Scientist: The target is a guanylate cyclase domain-containing protein from Actinomycetota: MFTDLVGFSSWALRAGDDQVLRLVRAVTRISEDAVNRHHGTMVKSLGDGHMAVFADTAAAVAACHEMAGSVPSVDVGGDRPQLRTGVHSGHPRVVRRDYLGVDVNIAARVAAAANGGEVLVSGPALENLDRERYVVRRRRAFRAKGTPADLEVFAVVPRHPGG

The starting design is a 69-residue minibinder: SNPGDFGEMVDIVLRILRAEGPSTRDMKQFFFKMLRVFLRMLKEDGIDTPQNIRALKAALAAVYRKIFN

Where do they meet?

Colleague: Binder helix 2 lies along a helical patch of the target, covering the nonpolar F8, A12, V20 and L21 and pairing charges with D17, D18 and R25. Binder helix 1 touches target F8, S45 and G47. These structures, like every verdict on whether binding rises, falls or holds, are computed rather than measured.

Scientist: Taking the start as the current lead, does R40S in the binder hurt or help binding?

Colleague: Neither, by prediction. In helix 2, R40 forms a salt bridge with target D18 and rests against target L21. Serine loses the bridge and only grazes L21. New contacts from binder F30 to target L13 and binder M41 to target V24 may compensate. R40 stays.

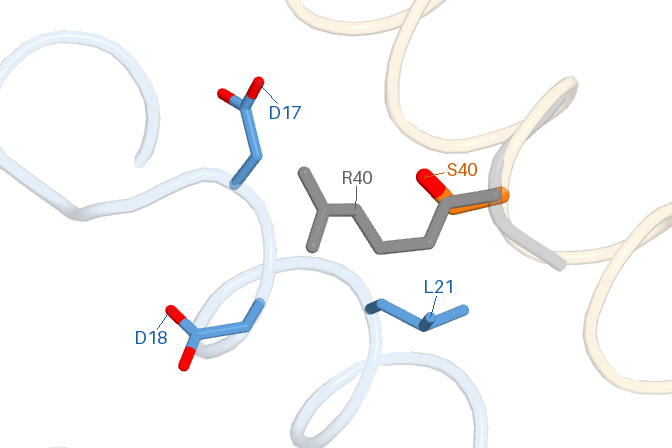
R40S beside target D17, D18 and L21, with the old side chain gray, the new one orange and target residues blue. Dashes in these pictures mark polar contacts in a single prediction; a bond that most other predictions lack is treated as absent in the text.

Scientist: What does P22Y do to the strength of the complex?

Colleague: It is predicted to strengthen it. This loop proline has no lasting target contact, whereas tyrosine lies against target L13, plausibly covering nonpolar surface with its ring. The pose also shifts: binder D5 and E8 reach target L46 and E8 pairs with target K44, while binder F30, M34 and R40 each lose some packing. The gain may therefore extend beyond the ring. This mutant becomes the current lead.

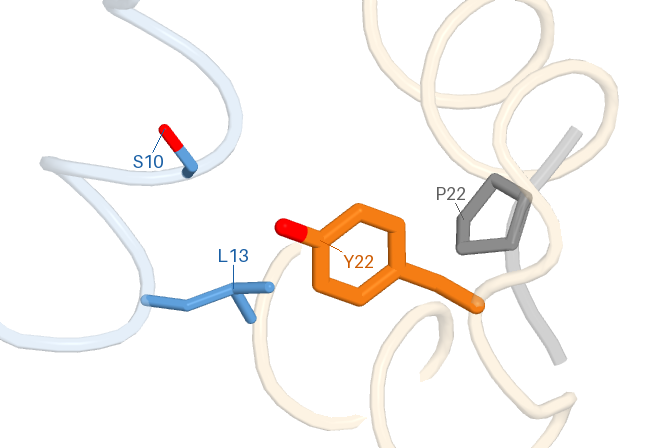
P22Y with target S10 and L13.

Scientist: Does the R36V mutant bind more tightly than the current lead?

Colleague: No, predicted binding is weaker. In helix 2, R36 forms a salt bridge with target D17, which the short, uncharged valine hardly reaches. Binder V37 also loses D17, and binder E8 slips off target L46. A positive charge seems useful here, and R36 stays.

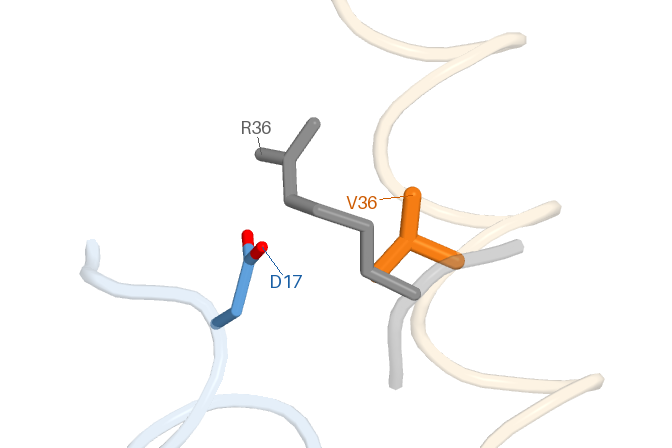
R36V with target D17.

Scientist: Suppose someone swaps in L17N and M41F. Is that an upgrade?

Colleague: No, a predicted downgrade. In helix 1, L17N trades packing against target S9 for a hydrogen bond to it. In helix 2, M41F keeps target L21 and R25 but loses target V24. Among other shifts, binder Y22 leaves target L13. Reduced nonpolar contact could explain the result, but neither replacement can be singled out, and both are dropped.

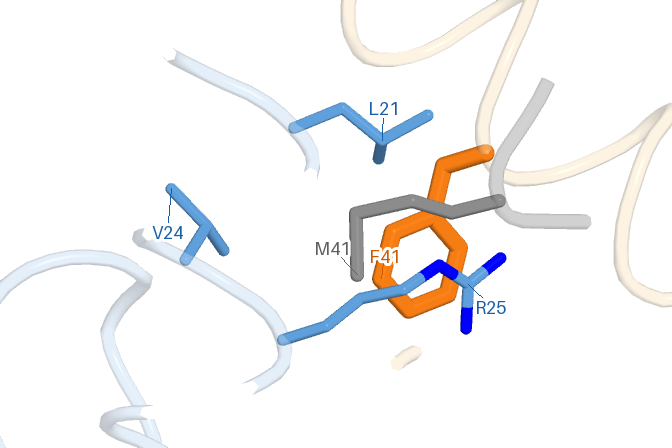
M41F with target L21, V24 and R25.

Scientist: Does D11E help or hurt?

Colleague: Neither, in the model. The replacement lengthens a helix 1 side chain while keeping its charge, and neither version has a steady partner on the target. D11 stays.

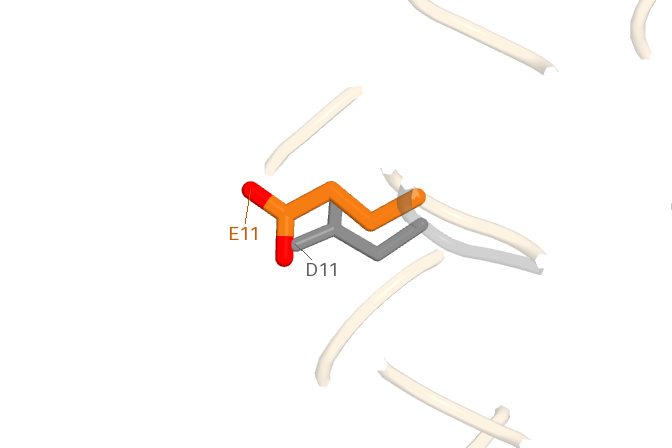
D11E, with no target residue close enough to be drawn.

Scientist: How does E8Y affect the strength of the complex?

Colleague: It is expected to weaken it. E8 in helix 1 touches target K44 and L46 and forms a salt bridge with the lysine. Tyrosine keeps only L46, suggesting that a ring is a poor exchange for the charge pair. E8 stays.

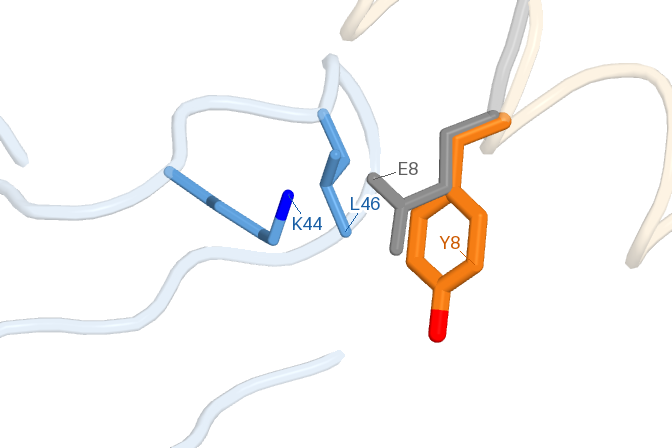
E8Y with target K44 and L46.

Scientist: Does a mutant with K33E and E44D bind more tightly?

Colleague: No, predicted binding is far weaker. In the current lead's helix 2, K33 touches target A12, hydrogen-bonds to the backbone of target A15 and pairs with target D17, while E44 pairs with target R25. The mutant cannot be placed reliably, so its contacts are unknown. Glutamate might repel D17, and the shorter aspartate might reach R25 less easily, but their effects cannot be separated. Neither is kept.

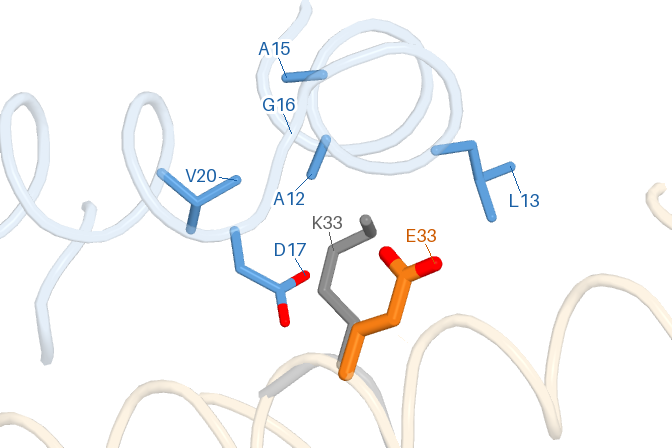
K33E, laid onto the earlier design's pose, with target residues including A12, A15 and D17.

Scientist: Would I12K be an upgrade?

Colleague: Yes, a predicted upgrade. I12 in helix 1 only brushes target L46, while lysine forms a salt bridge with D48 in the same target loop. Its length and positive charge appear to suit that acidic neighbor. The current lead now carries P22Y and I12K.

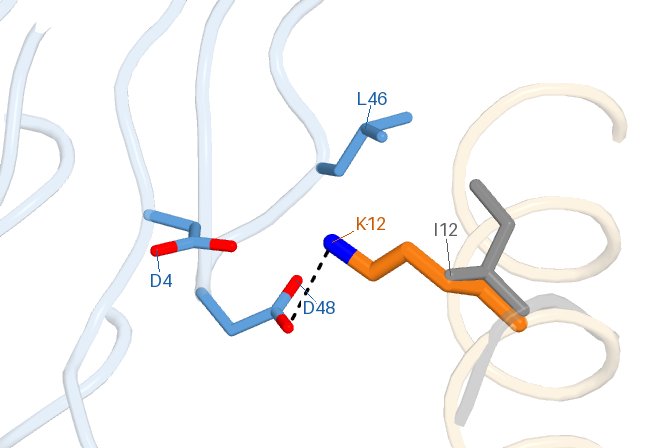
I12K with target D4, L46 and D48.

Scientist: Do E8P and D45A together hurt or help?

Colleague: They hurt badly, according to the prediction. Proline loses the salt bridge to target K44, and alanine in helix 2 loses the one to target R25. Binder D5 also lets go of target S45 and L46. Proline lacks a backbone amide hydrogen and may disturb helix 1 as well, though each replacement's share is unknown. Both are dropped.

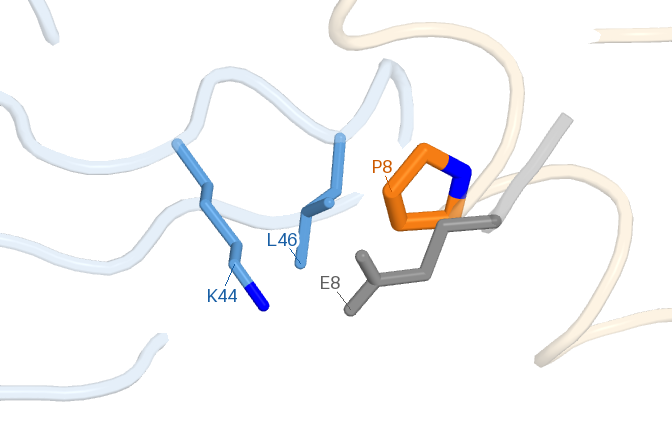
E8P with target K44 and L46.

Scientist: What does F6R do to the complex?

Colleague: It greatly weakens predicted binding. F6 in helix 1 has no steady target contact, and the mutant has no dependable placement, so the contacts do not explain the loss. The current lead is unchanged.

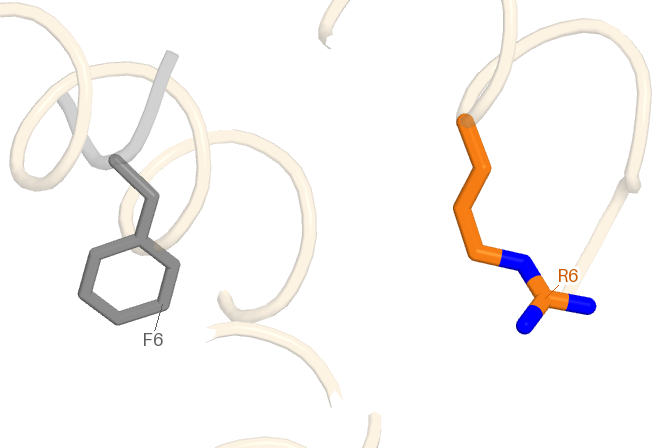
F6R, laid onto the earlier design's pose, with no target residue close enough to be drawn.

Scientist: Is binding tighter with Y22K and D26Q?

Colleague: No, computed binding is essentially unchanged. Loop position 22 and helix 2 position 26 both touch target L13 before and after, so lysine's carbon chain may stand in for the ring. Binder E20 gains hydrogen bonds to target S9 and S10, with no evident net benefit. Neither replacement is carried forward.

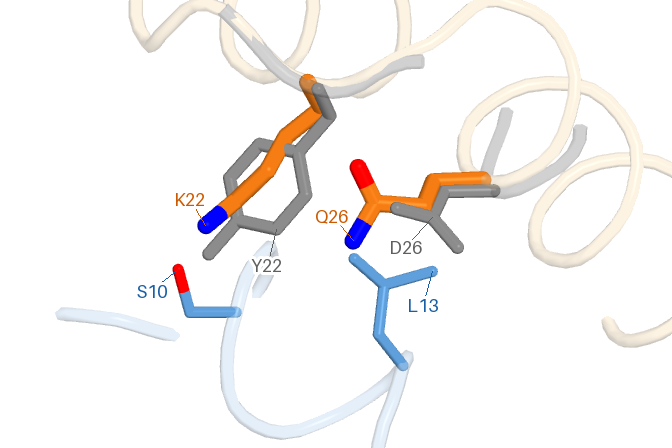
Y22K and D26Q with target S10 and L13.

Scientist: Suppose M41I goes in. Is that an upgrade?

Colleague: More of a wash, the model says. M41 lies against target L21, V24 and R25, with a backbone hydrogen bond involving R25. The shorter, branched isoleucine gives up V24 and that bond, but its packing against L21 and R25 apparently suffices. M41 stays.

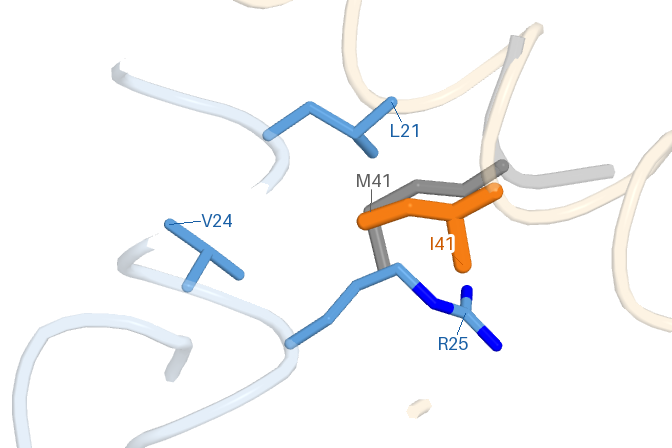
M41I with target L21, V24 and R25.

Scientist: Does V13N hurt or help?

Colleague: It is predicted to help. V13 in helix 1 sits against target F8 and S9. Asparagine keeps S9, leaves F8 and hydrogen-bonds to target D48, which plausibly favors a polar donor nearby. Binder Y22, F30 and M34 also gain contact with target S10, S9 and F8, respectively, while binder D26 eases away from target L13. V13N joins the current lead.

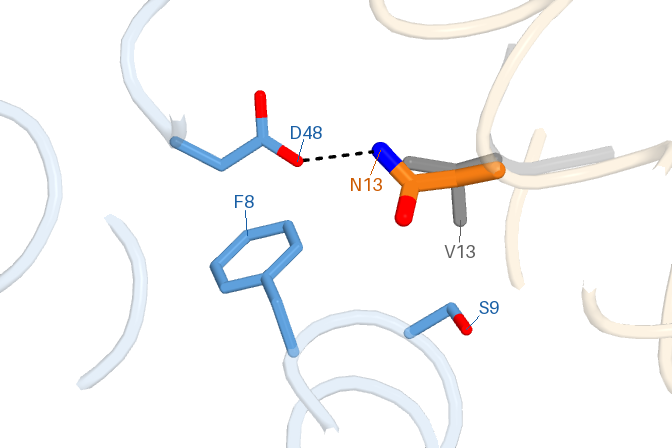
V13N with target F8, S9 and D48.

Scientist: What does D26Q alone do to the strength of the complex?

Colleague: Nothing notable is predicted. Aspartate and glutamine both merely skim target L13, so the charge at this peripheral position seems to matter little. D26 stays.

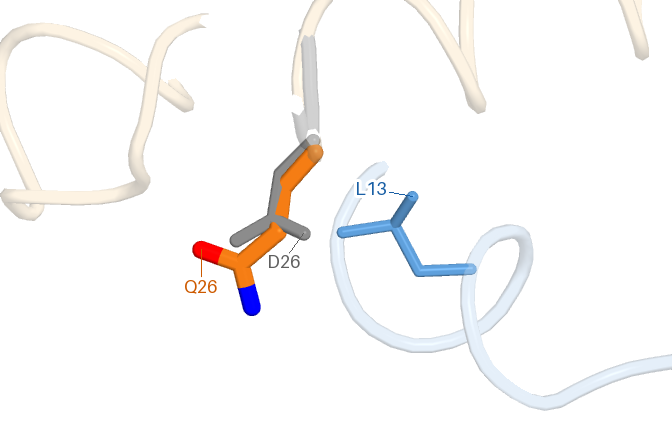
D26Q with target L13.

Scientist: Does the M9Y mutant bind more tightly than the current lead?

Colleague: No, modelled binding is far weaker. M9 in helix 1 fits against target F8, L46 and D48. Tyrosine keeps these and adds target G47, but binder S1 and D5 lose hydrogen bonds to the backbone of target S45, and binder E8 loses packing against target K44. The rigid ring may push this end of the binder off the target strand, where flexible methionine fits. M9 stays.

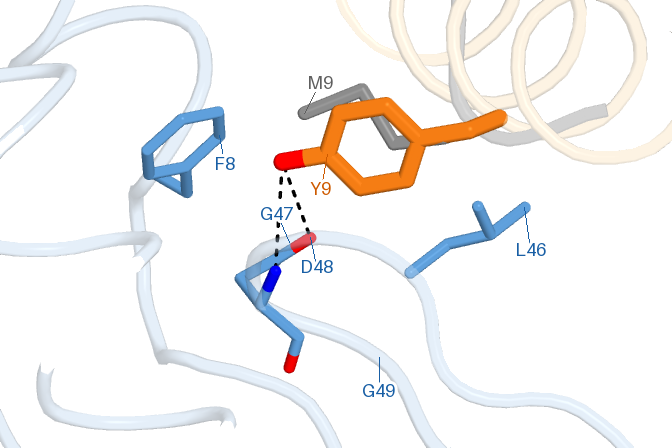
M9Y with target F8, L46, G47, D48 and G49.

Scientist: Would swapping in F6R and R36K together be an upgrade?

Colleague: Yes, the prediction makes it one. Where F6 has no steady contact, R6 lightly touches target V24, S45, L46 and G47. K36 preserves the salt bridge to target D17. Binder K33 loses its own bridge to D17 and trades packing against target A12 for a hydrogen bond to its backbone. These contacts do not explain why F6R fares so differently from before. R36K or the V13N now present could matter, so neither new replacement gets sole credit. Both enter the current lead.

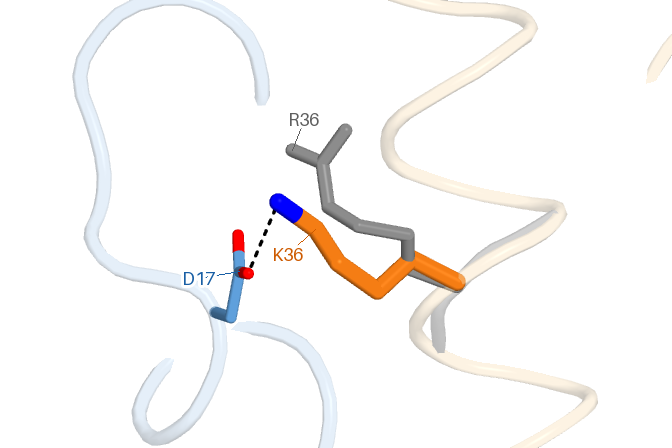
R36K with target D17.

Scientist: Does M41I help or hurt in this background?

Colleague: Neither, by prediction. Isoleucine again holds target L21 and R25 while losing target V24 and the backbone hydrogen bond. Binder R40 also comes off L21. The position seems to tolerate either aliphatic side chain, and M41 stays.

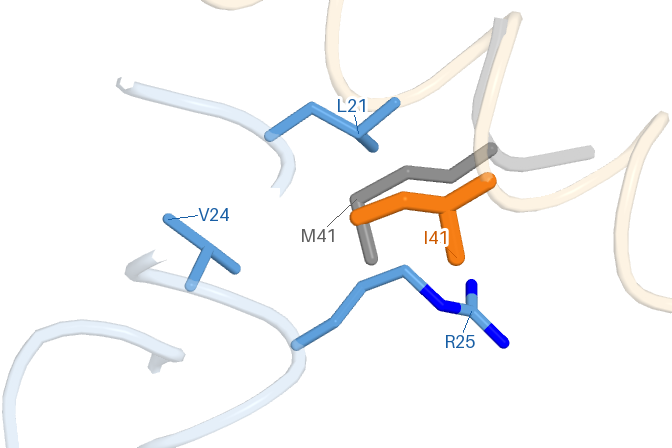
M41I with target L21, V24 and R25.

Scientist: What do D5K and K33V do to the complex?

Colleague: They are expected to weaken it. In helix 1, D5K keeps target K44 and L46 but moves its hydrogen bond from the backbone of target S45 to that of target V43, and puts a positive charge near K44. K33V loses hydrogen bonds to the target backbone at A12 and A15, resting against target D17 instead. Binder R40 gains a bridge to D17, while binder L17 loses target L13. Either replacement could be responsible, and neither is kept.

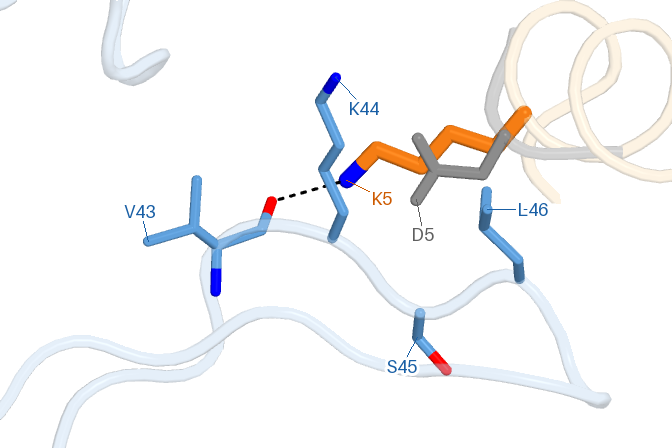
D5K with target V43, K44, S45 and L46.

Scientist: Does Q29R give tighter binding?

Colleague: No, predicted binding is about the same. At this helix 2 position, glutamine and arginine both lie against target L13 and hydrogen-bond to its backbone. The added charge finds no new partner, and Q29 stays.

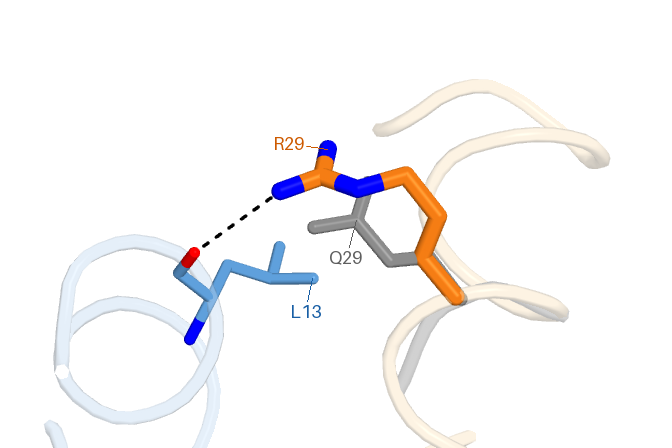
Q29R with target L13.

Scientist: Which design ranks best overall?

Colleague: The one with F6R, I12K, V13N, P22Y and R36K. Its predicted binding is far better than the start's, and its interface is modelled with confidence. Its sequence is: SNPGDRGEMVDKNLRILRAEGYSTRDMKQFFFKMLKVFLRMLKEDGIDTPQNIRALKAALAAVYRKIFN

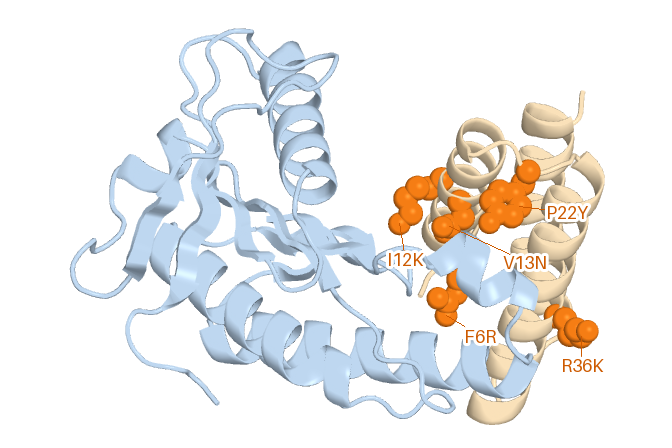
The whole final complex, with the target pale blue, the binder pale orange and the side chains that differ from the start as orange spheres.

Scientist: So what does this target want from a binder?

Colleague: The predictions favor a nonpolar center bordered by matched charges. On binder helix 2, F30, M34, V37 and M41 cover the target patch of F8, A12, V20 and L21, with isoleucine also acceptable at 41. Around them, the favored design has a positive residue at 36 for target D17, lysine at 33 bonding to the target backbone, and acids at 44 and 45 for target R25, though the evidence for 33, 44 and 45 comes only from paired replacements.

On helix 1, they favor glutamate at 8 for target K44, flexible methionine at 9 against target F8 and L46, and lysine at 12 and asparagine at 13 for target D48. In the binder's loop, position 22 does well with a side chain long enough to reach target L13. Binder positions 11, 26, 29 and 40 tolerate the replacements tried.

The predictions argue against tyrosine at binder position 8 or 9, valine at 36, and the pairs L17N with M41F, K33E with E44D, E8P with D45A, and D5K with K33V. Arginine at 6 calls for caution, since it appears in a favored design only alongside N13 and K36.